# Reading Side-Chain Swaps in a Nanobody Against Ribonuclease 3

The target is Ribonuclease 3: MALKRPTGETLAGLVVARTGHVFRDIRLLETALTHSSAVKAASNNQRLEFLGDRVLGLVVAEMLFEKFPDAPEGEIAPRFNALVDAKTCSEVGIEMQLENLVRADAALKTRSRGSGGNYLADAVEALIAAVYLDGGIDAARRFVLRYWEPRSSTVVTKPRNPKSDLQEWIAKTSDARPEYVIEKREGPDHQPVFTISLQVSGFAPSVGTGGSRRAAEEAAASAFLVREGVWANKGSAA

The starting nanobody, numbered sequentially rather than by an antibody scheme: QVQLQESGGGLVQAGGSLRLSCAASGNGEQMTDMGWYRQAPGKEREFVAAILSYEQGIYADSVKGRFTISRDNAKNTVYLQMNSLKPEDTAVYYCASARPWYWGQGTQVTVSS

Here is the predicted structure of the unmutated complex.
């Protein structure tokens, strides 16, 4: 059945099962679902998106803090960043089937069909803000957790720091300590190339290069982790 | 793919009761977020009630206190108990799943004076 895009109380009713929230101010809801490609100025969702990004961040941070009470910030931050990024927000928008509810330029919707365009990510964040403004933080938290809590266990994180991962892996495997030795520094001062050897007793050295000492050390650590089978072949690339 | 089948509609006198059922079939997955909507002749489809995850029911103001939504997970079925029915409740009642979104085919409820 081909349906007109719903508005007003019909739209609010269709959103209840998606968000868990019964809107009192339907204007907030309609604004949240109006992309800037359809309407300019104050009547589109850009300001709500700005607010919703922060509300999402707060709720996701709270969730991770409680779920991983023993995890240091360095382990929580990659999960947080992956959970609040535009890709994840677009996936939630697809799961909610928001395409039929969002007012946006027809050409934009056509180009984005099936892939989850940025306009769905924007709409999800704006909708979070609308729920927050209309129902308070507890309403927003219930909405966000319905979609983000299941994702918190399966989120694919980007490697945070090869030097930290190396240190943790070595600590589990041996008594050795990694040592980073500058083998050489080449090139002009404004474009140096450092070559660093990572030495761990009981293991073959690994070598990294980079435009700074830190970059070369990270390259050496990455090479070590790949060589030893800790990274890479399972999608751990940075 | 999931199919939703409503049942339990019919003709009832004002003040009476009906119990609607919505059975989900397909994929074998447990449906978690379910809702009831209704459409009277010449009107748009409107929200009636929803039951989400582990939550208590959420109701439209017009039915609060008279209708109760509930779930039987073993049968993968959602119910809408409708008490103190009024002629204004006359409509086709649709079951909907929210994640993913599916509509049922609808069941007619007619409340006579």
């Amino acid at each position: 059945m081909a349906l007109k895009r719903p508005t007003g109380e019909t739209l609010a009713g269709l959103v209840v099962a998606r968000t868990g929230h019964v809107f009192r101010d339907i204007r907030l809801l309609e604004t949240a679902l109006t992309h800037s490609s359809a309407v300019k100025a104050a009547s589109n969702n850009q300001r709500l998106e700005f607010l919703g990004d922060r509300v999402l961040g707060l709720v996701v941070a709270e969730m991770l803090f409680e779920k991983f009470p023993d995890a240091p910030e360095g382990e929580i931050a990659p999960r947080f960043n992956a959970l609040v990024d535009a890709k994840t927000c677009s996936e939630v928008g697809i799961e909610m089937q928001l395409e039929n509810l969002v007012r946006a330029d027809a050409a934009l919707k056509t180009r984005s069909r099936g892939s989850g365009g940025n306009y769905l990510a924007d709409a999800v964040e704006a909708l979070i803000a609308a729920v927050y403004l209309d129902g308070g933080i507890d309403a927003a938290r219930r909405f966000v957790l319905r979609y983000w809590e299941p994702r918190s266990s399966t989120v694919v994180t980007k490697p945070r720091n090869p030097k930290s991962d190396l240190q943790e892996w070595i600590a589990k495997t041996s008594d050795a300590r990694p040592e980073y030795v500058i083998e050489k520094r080449e090139g002009p001062d404004h474009q140096p190339v450092f070559t660093i050897s990572l030495q761990v007793s009981g293991f073959a050295p690994s070598v990294g290069t980079g435009g700074s000492r830190r970059a070369a050390e990270e390259a050496a650590a990455s090479a070590f982790l790949v060589r030893e089978g800790v990274w890479a072949n399972k999608g751990s690339a940075a | 793919q999931v199919q939703l089948q409503e049942s339990g509609g019919g003709l009832v006198q004002a003040g009476g009761s009906l119990r609607l059922s919505c059975a989900a079939s397909g994929n074998g997955e447990q449906m978690t977020d379910m809702g009831w909507y209704r459409q009277a002749p010449g009107k748009e489809r409107e929200f009636v009630a929803a039951i989400l995850s582990y939550e208590q029911g959420i109701y439209a103001d017009s039915v609060k206190g008279r209708f109760t939504i509930s779930r039987d997970n073993a049968k993968n079925t959602v119910y809408l108990q409708m008490n103190s029915l009024k002629p204004e409740d006359t409509a086709v009642y649709y079951c909907a799943s929210a994640r993913p979104w599916y509509w049922g085919q609808g069941t007619q409820v007619t409340v006579s004076s």

All structures and outcomes here are computed predictions, and none has been checked by experiment.

## Asp33→Gln + Ile58→Leu + Ala98→His

The binder's Asp33, in CDR1, forms a salt bridge with target Arg146. Its Ile58, in CDR2, rests against target Val16 and Gly20, and its Ala98, in CDR3, against target Ala17. What happens when all three change?

The calculation strongly disfavors this candidate, so the starting design remains the template. No reliable pose emerges. Losing the charge pair or crowding Ala17 could be responsible, but the swaps cannot be separated here.

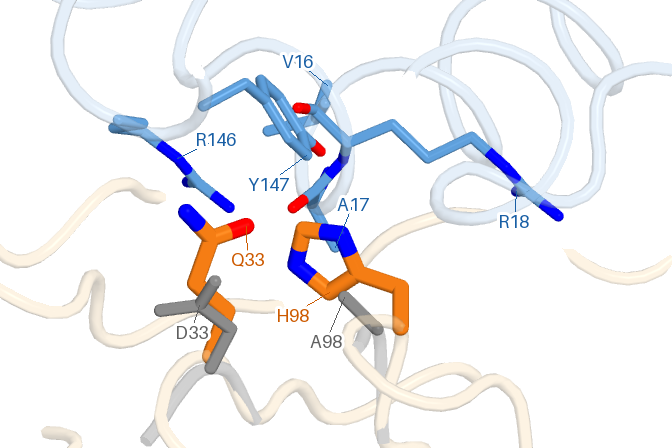
Ala98→His and Asp33→Gln are overlaid on the earlier pose, with old side chains gray, new ones orange, and target Val16, Ala17, Arg18, Arg146 and Tyr147 blue. These views use one predicted model apiece and draw its polar contacts as dashes; the text goes by what most predictions agree on, which may be fewer bonds.

## Glu55→Gly

Glu55, in the binder's CDR2, makes no lasting contact with the target. Does its side chain matter?

Removing it is computed to be highly unfavorable, and the binder can no longer be placed with confidence. Contacts do not explain this, though glycine may make the loop too flexible.

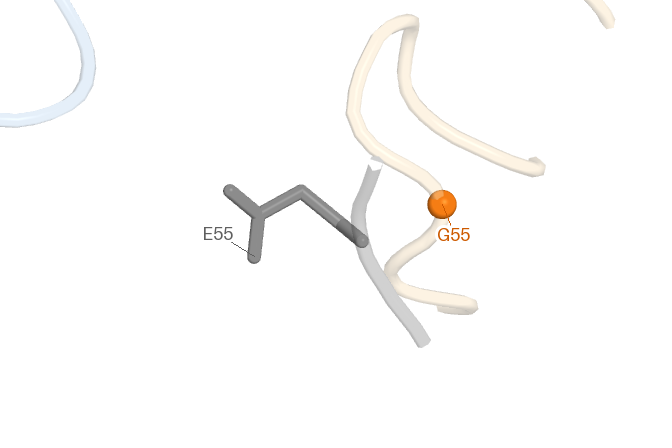
Glu55→Gly is overlaid on the earlier pose, with no target residue near enough to draw.

## Pro100→Trp

Pro100, in the binder's CDR3, only grazes target Gln97. How does a large aromatic side chain fare there?

It is heavily disfavored and yields no dependable pose. Proline may hold the loop in shape, or tryptophan may simply not fit.

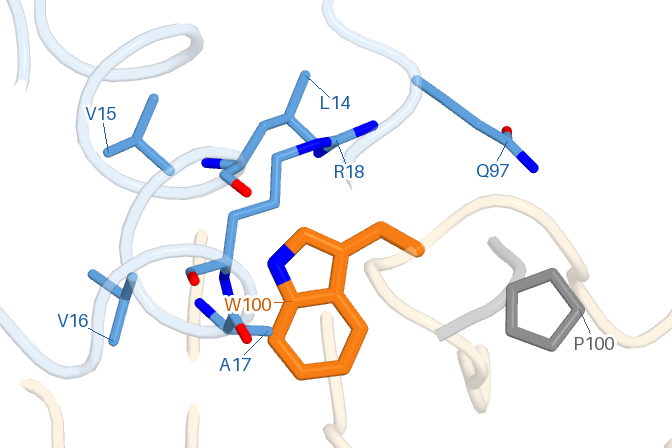
Pro100→Trp is overlaid on the earlier pose, near target Leu14, Arg18 and Gln97.

## Gln56→Glu

The binder's Gln56, in CDR2, has no regular partner on the target. What comes of making it acidic?

The calculation favors the swap, and this candidate becomes the template. Glu56 has no regular partner either, so any reason is tentative. Longer-range attraction to the target's arginines is one possibility.

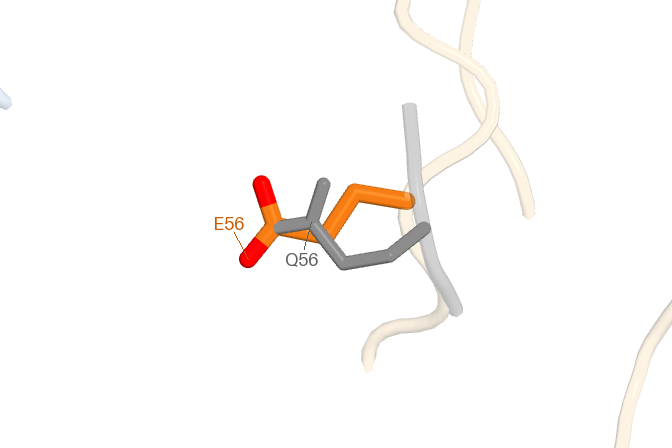
Gln56→Glu appears with no target residue close by.

## Glu55→Gly beside Glu56

The binder's Glu55 still lacks a steady contact, but it now has an acidic neighbor. Can glycine replace it in this setting?

Again the swap is strongly disfavored, and the pose is uncertain. A negative charge next door apparently cannot compensate, which would fit a role in loop shape.

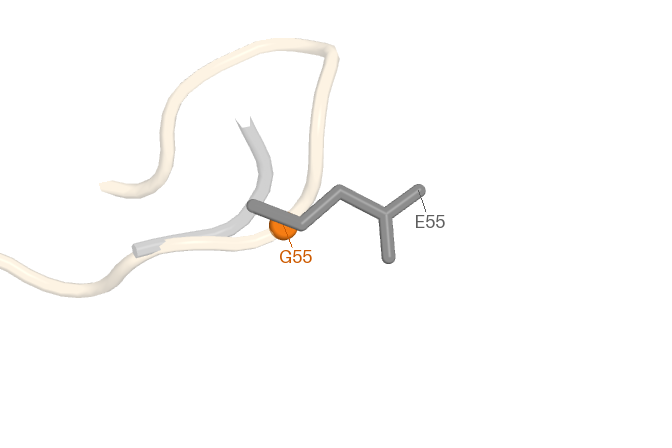
Glu55→Gly is laid onto the template's pose, with no target residue in range.

## Ala98→Gly + Arg99→Phe + Trp101→Asp

In the binder's CDR3, Ala98 meets target Ala17. Binder Arg99 forms a salt bridge with target Glu95 and lies against Tyr147 and Arg146, hydrogen-bonding to the latter's backbone despite their like charges. Binder Trp101 covers target Ala17, Arg18 and Gln97, with a backbone hydrogen bond to Gln97. What does rewriting all three do?

The combination is computed to be favorable and is carried forward. The pose shifts, and Phe99 settles against target Ala17, Arg18, Met96 and Gln97, with a backbone hydrogen bond to Arg18. Asp101 hydrogen-bonds to target Gln97, while Gly98 only brushes Ala17. Binder Phe47 gains target Val22, but binder Tyr37 and Trp103 leave target Leu14, and binder Leu52 leaves target Arg146.

Phenylalanine seems to take over the patch that tryptophan covered, and the charge repulsion is gone, though no single swap can be credited.

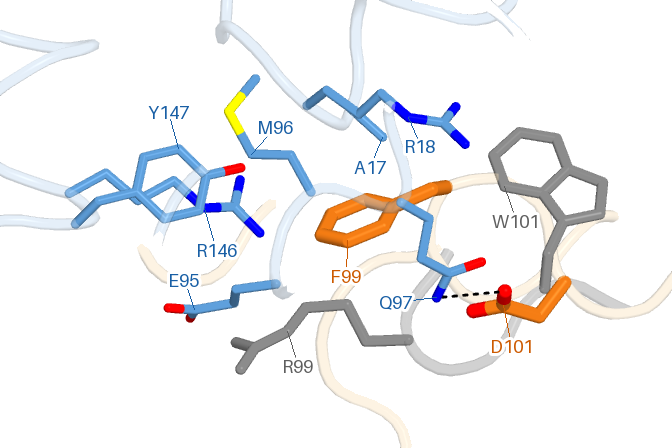
Arg99→Phe and Trp101→Asp are shown with the old binder laid onto the new pose, near target Ala17, Arg18, Glu95, Met96, Gln97 and Arg146.

## Tyr54→Thr + Gly98→Ser + Phe99→Gly

Binder Tyr54, in CDR2, leans on target Arg146. Binder Gly98 skims target Ala17, and Phe99 occupies the patch formed by target Ala17, Arg18, Met96 and Gln97. What if both rings go and position 98 gains a hydroxyl?

This candidate is computed to be far less favorable than the template, with no trustworthy pose. Losing the packing of Phe99 is a likely cause, although the other swaps may contribute.

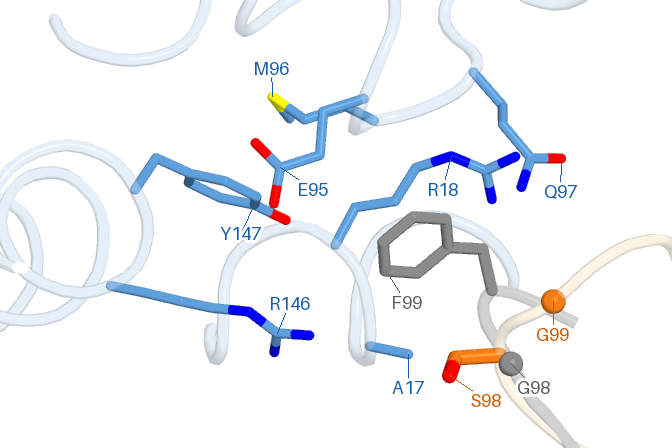
Phe99→Gly and Gly98→Ser are overlaid on the earlier pose, near target Ala17, Arg18, Met96 and Gln97.

## Ile58→Leu

Binder Ile58 sits against target Val16 and Gly20. Does moving the branch point of its side chain make a difference?

It does: leucine is favored and joins the template. It touches the same residues, perhaps with a more comfortable fit. This swap also appeared in the disfavored opening candidate, a reminder that a group's outcome need not apply to each member.

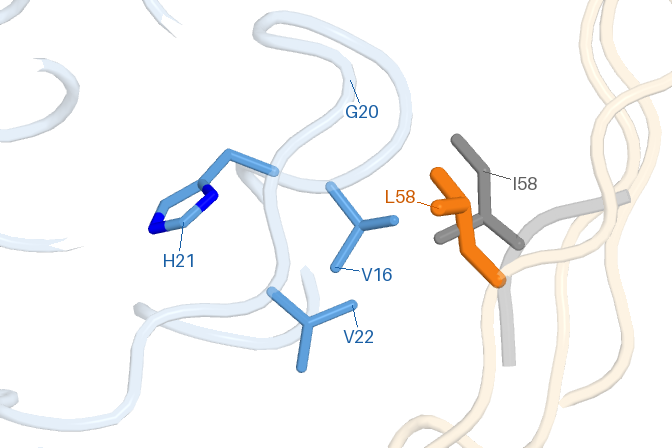
Ile58→Leu is shown beside target Val16, Gly20, His21 and Val22.

## Leu52→Asn + Phe99→Tyr + Asp101→Met

The binder's Leu52, in CDR2, contacts target Ala17, its Phe99 fills the adjoining patch, and its Asp101 hydrogen-bonds to target Gln97. How does redistributing polarity among them turn out?

The calculation disfavors it by a wide margin and finds no convincing pose. Polar groups arrive at two packing positions while a hydrogen-bonding side chain disappears, and any of these changes could be costly.

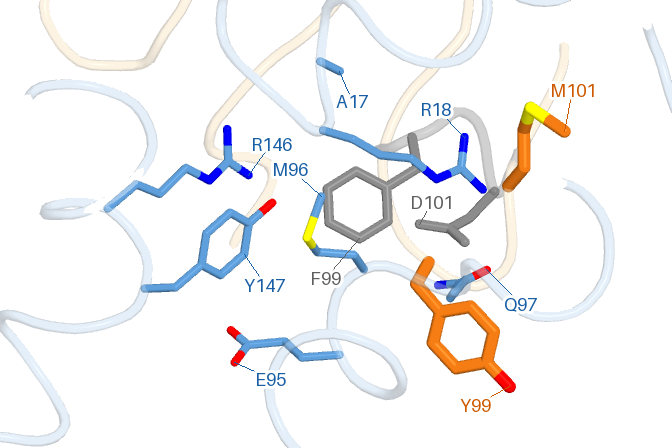
Phe99→Tyr and Asp101→Met are overlaid on the earlier pose, near target Ala17, Arg18, Met96 and Gln97.

## Phe99→Tyr

Binder Phe99 nestles among target Ala17, Arg18, Met96 and Gln97. What is the effect of adding only a hydroxyl?

That alone is strongly disfavored. Tyr99 keeps the other contacts, including the backbone hydrogen bond, but loses target Met96, while binder Tyr54 picks up target Arg142. The site may lack room or a partner for the hydroxyl. This swap could suffice to explain the previous result.

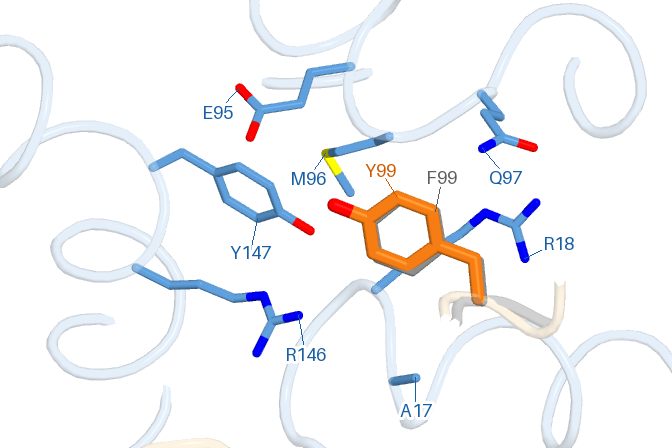
Phe99→Tyr is shown among target Ala17, Arg18, Glu95, Met96 and Gln97.

## Thr32→Asn + Gly57→Arg + Pro100→Ala

Binder Thr32 in CDR1 and Gly57 in CDR2 have no persistent contacts, while Pro100 now rests on target Leu14. How do these three swaps fare together?

They are computed to be unfavorable, so the template stands. Asn32 and Arg57 find no steady partner, and Ala100 hardly reaches Leu14. Binder Asp101 loses its hydrogen bond to target Gln97, although the backbone of binder Arg45 gains one to target Thr10. A looser CDR3 is a plausible cause, as is extra positive charge near an arginine-rich surface.

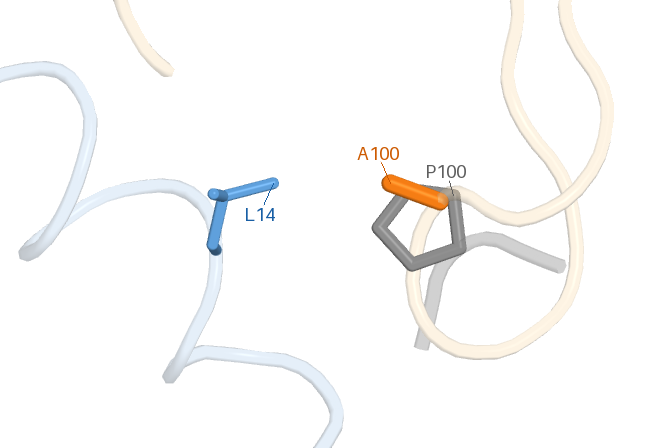
Pro100→Ala is shown next to target Leu14.

## Leu52→Phe + Gly98→Lys + Phe99→Met

Binder Leu52 and Phe99 both press on target Ala17, and binder Gly98 touches it lightly. What follows from enlarging positions 52 and 98 and putting a flexible chain at 99?

The candidate is sharply disfavored, and its placement is unreliable. Added bulk may crowd Ala17, and methionine may be a poor substitute for a flat ring.

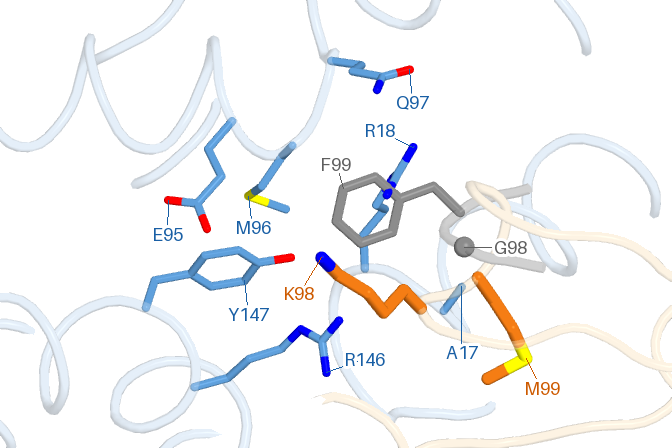
Phe99→Met and Gly98→Lys are shown near target Ala17, Arg18, Met96 and Gln97.

## Gln30→Val

Gln30, in the binder's CDR1, has no consistent target contact. Does a small hydrophobic residue change anything?

The calculation is essentially indifferent, and the template keeps Gln30. Valine finds no steady contact either, suggesting that the position lies outside the interface.

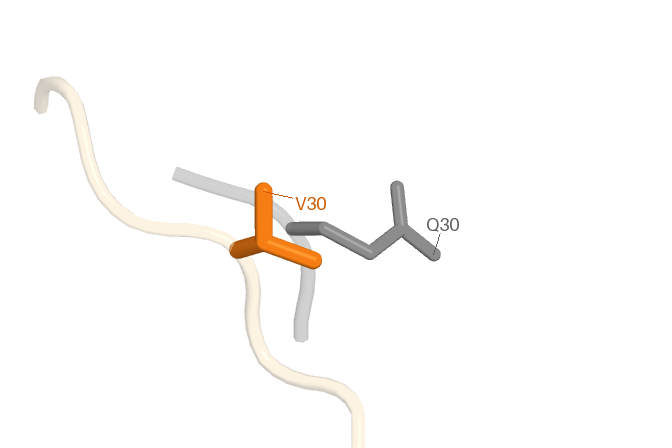
Gln30→Val appears with no target residue near enough to show.

## Leu58→Phe

Binder Leu58 lies over target Val16 and Gly20. How does this surface take an aromatic ring?

Phenylalanine is computed to be very unfavorable, leaving no credible pose. Since both isoleucine and leucine are accommodated, the ring is probably too large or too rigid.

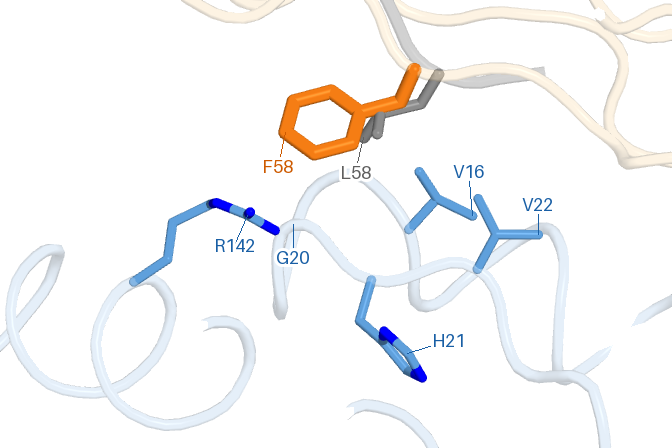
Leu58→Phe is shown with target Val16, Gly20, His21, Val22 and Arg142.

## Thr32→Asn + Tyr54→Asp + Asp101→Asn

In the current template, neither Thr32 nor Tyr54 holds a steady contact, and Asp101 hydrogen-bonds to target Gln97. What happens when CDR1 gains an amide, CDR2 gains an acid and CDR3 loses one?

The calculation favors this candidate, which becomes the template. Asp54 forms a salt bridge with target Arg142, and binder Glu56 now lies against that arginine too. Asn101 keeps the bond to Gln97, while Asn32 remains unengaged. The new charge pair is the most visible explanation, but it is not tested alone.

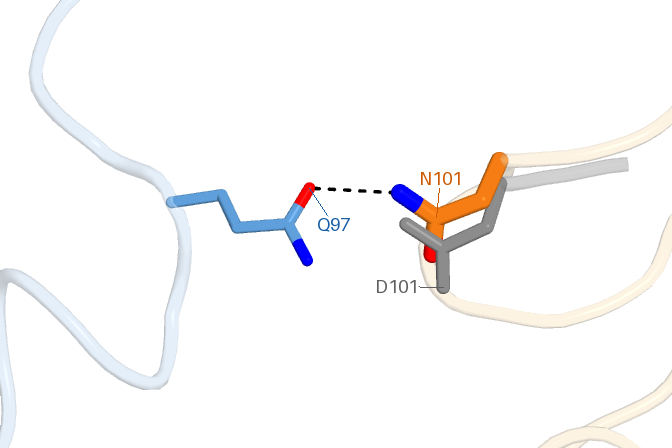
Asp101→Asn is shown beside target Gln97.

## Gly98→Pro

Binder Gly98 makes only glancing contact with target Ala17. What does a rigid residue do here?

Proline is strongly disfavored. It touches Ala17 just as lightly, but binder Glu56 no longer rests against target Arg142. The local contacts explain little, though CDR3 may need a backbone shape that proline forbids.

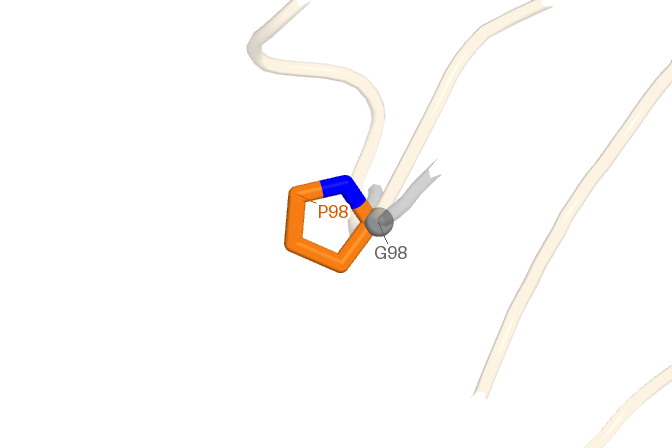
Gly98→Pro is shown with no target residue close enough to include.

## Tyr59→Thr

Tyr59, in the binder's CDR2, just reaches target Val22. Does its ring matter?

The swap is computed to be roughly neutral and is not kept. Threonine makes the same faint contact, so the ring seems to add little.

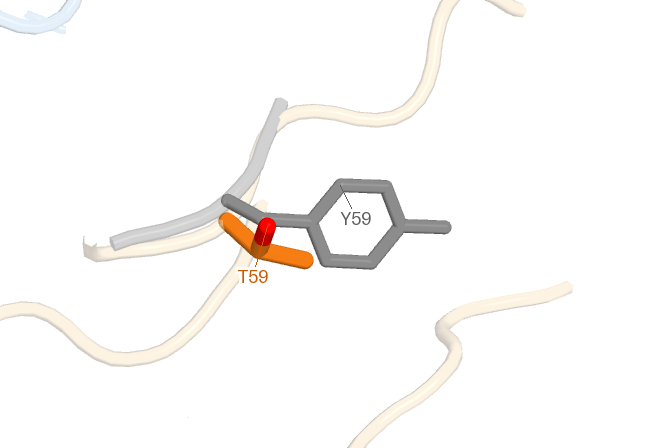
Tyr59→Thr is shown without any nearby target residue drawn.

## What this target wants from a binder

The best design carries Thr32→Asn + Tyr54→Asp + Gln56→Glu + Ile58→Leu + Ala98→Gly + Arg99→Phe + Trp101→Asn. It is computed to be far more favorable than the start, and its interface is predicted with confidence.

Its sequence is: QVQLQESGGGLVQAGGSLRLSCAASGNGEQMNDMGWYRQAPGKEREFVAAILSDEEGLYADSVKGRFTISRDNAKNTVYLQMNSLKPEDTAVYYCASGFPNYWGQGTQVTVSS

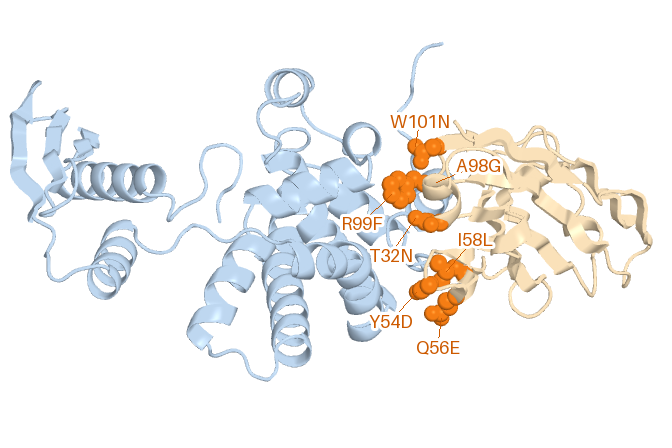
The final complex shows the target in pale blue and the binder in pale orange, with side chains that differ from the start as orange spheres.

The predictions favor a closely fitted hydrophobic center. Binder position 99 suits phenylalanine, set against target Ala17, Arg18, Met96 and Gln97. Binder Leu58 covers target Val16 and Gly20, binder Leu52 meets target Ala17, and binder Pro100 meets target Leu14. In the unvaried framework, Tyr37, Glu44 and Phe47 engage the target from Thr10 to Val22.

Around that center, the predictions favor acids at binder positions 54 and 56, both of which end up in salt bridges with target Arg142. The favored designs also keep binder Asp33 paired with target Arg146, and the best has a small hydrogen-bonding residue at 101 for target Gln97.

By the same predictions, the binder should avoid tyrosine at 99, phenylalanine at 58, tryptophan at 100 and proline at 98, where the best design has glycine. Glycine at 55 is disfavored as well, even though the glutamate it replaces makes no steady contact.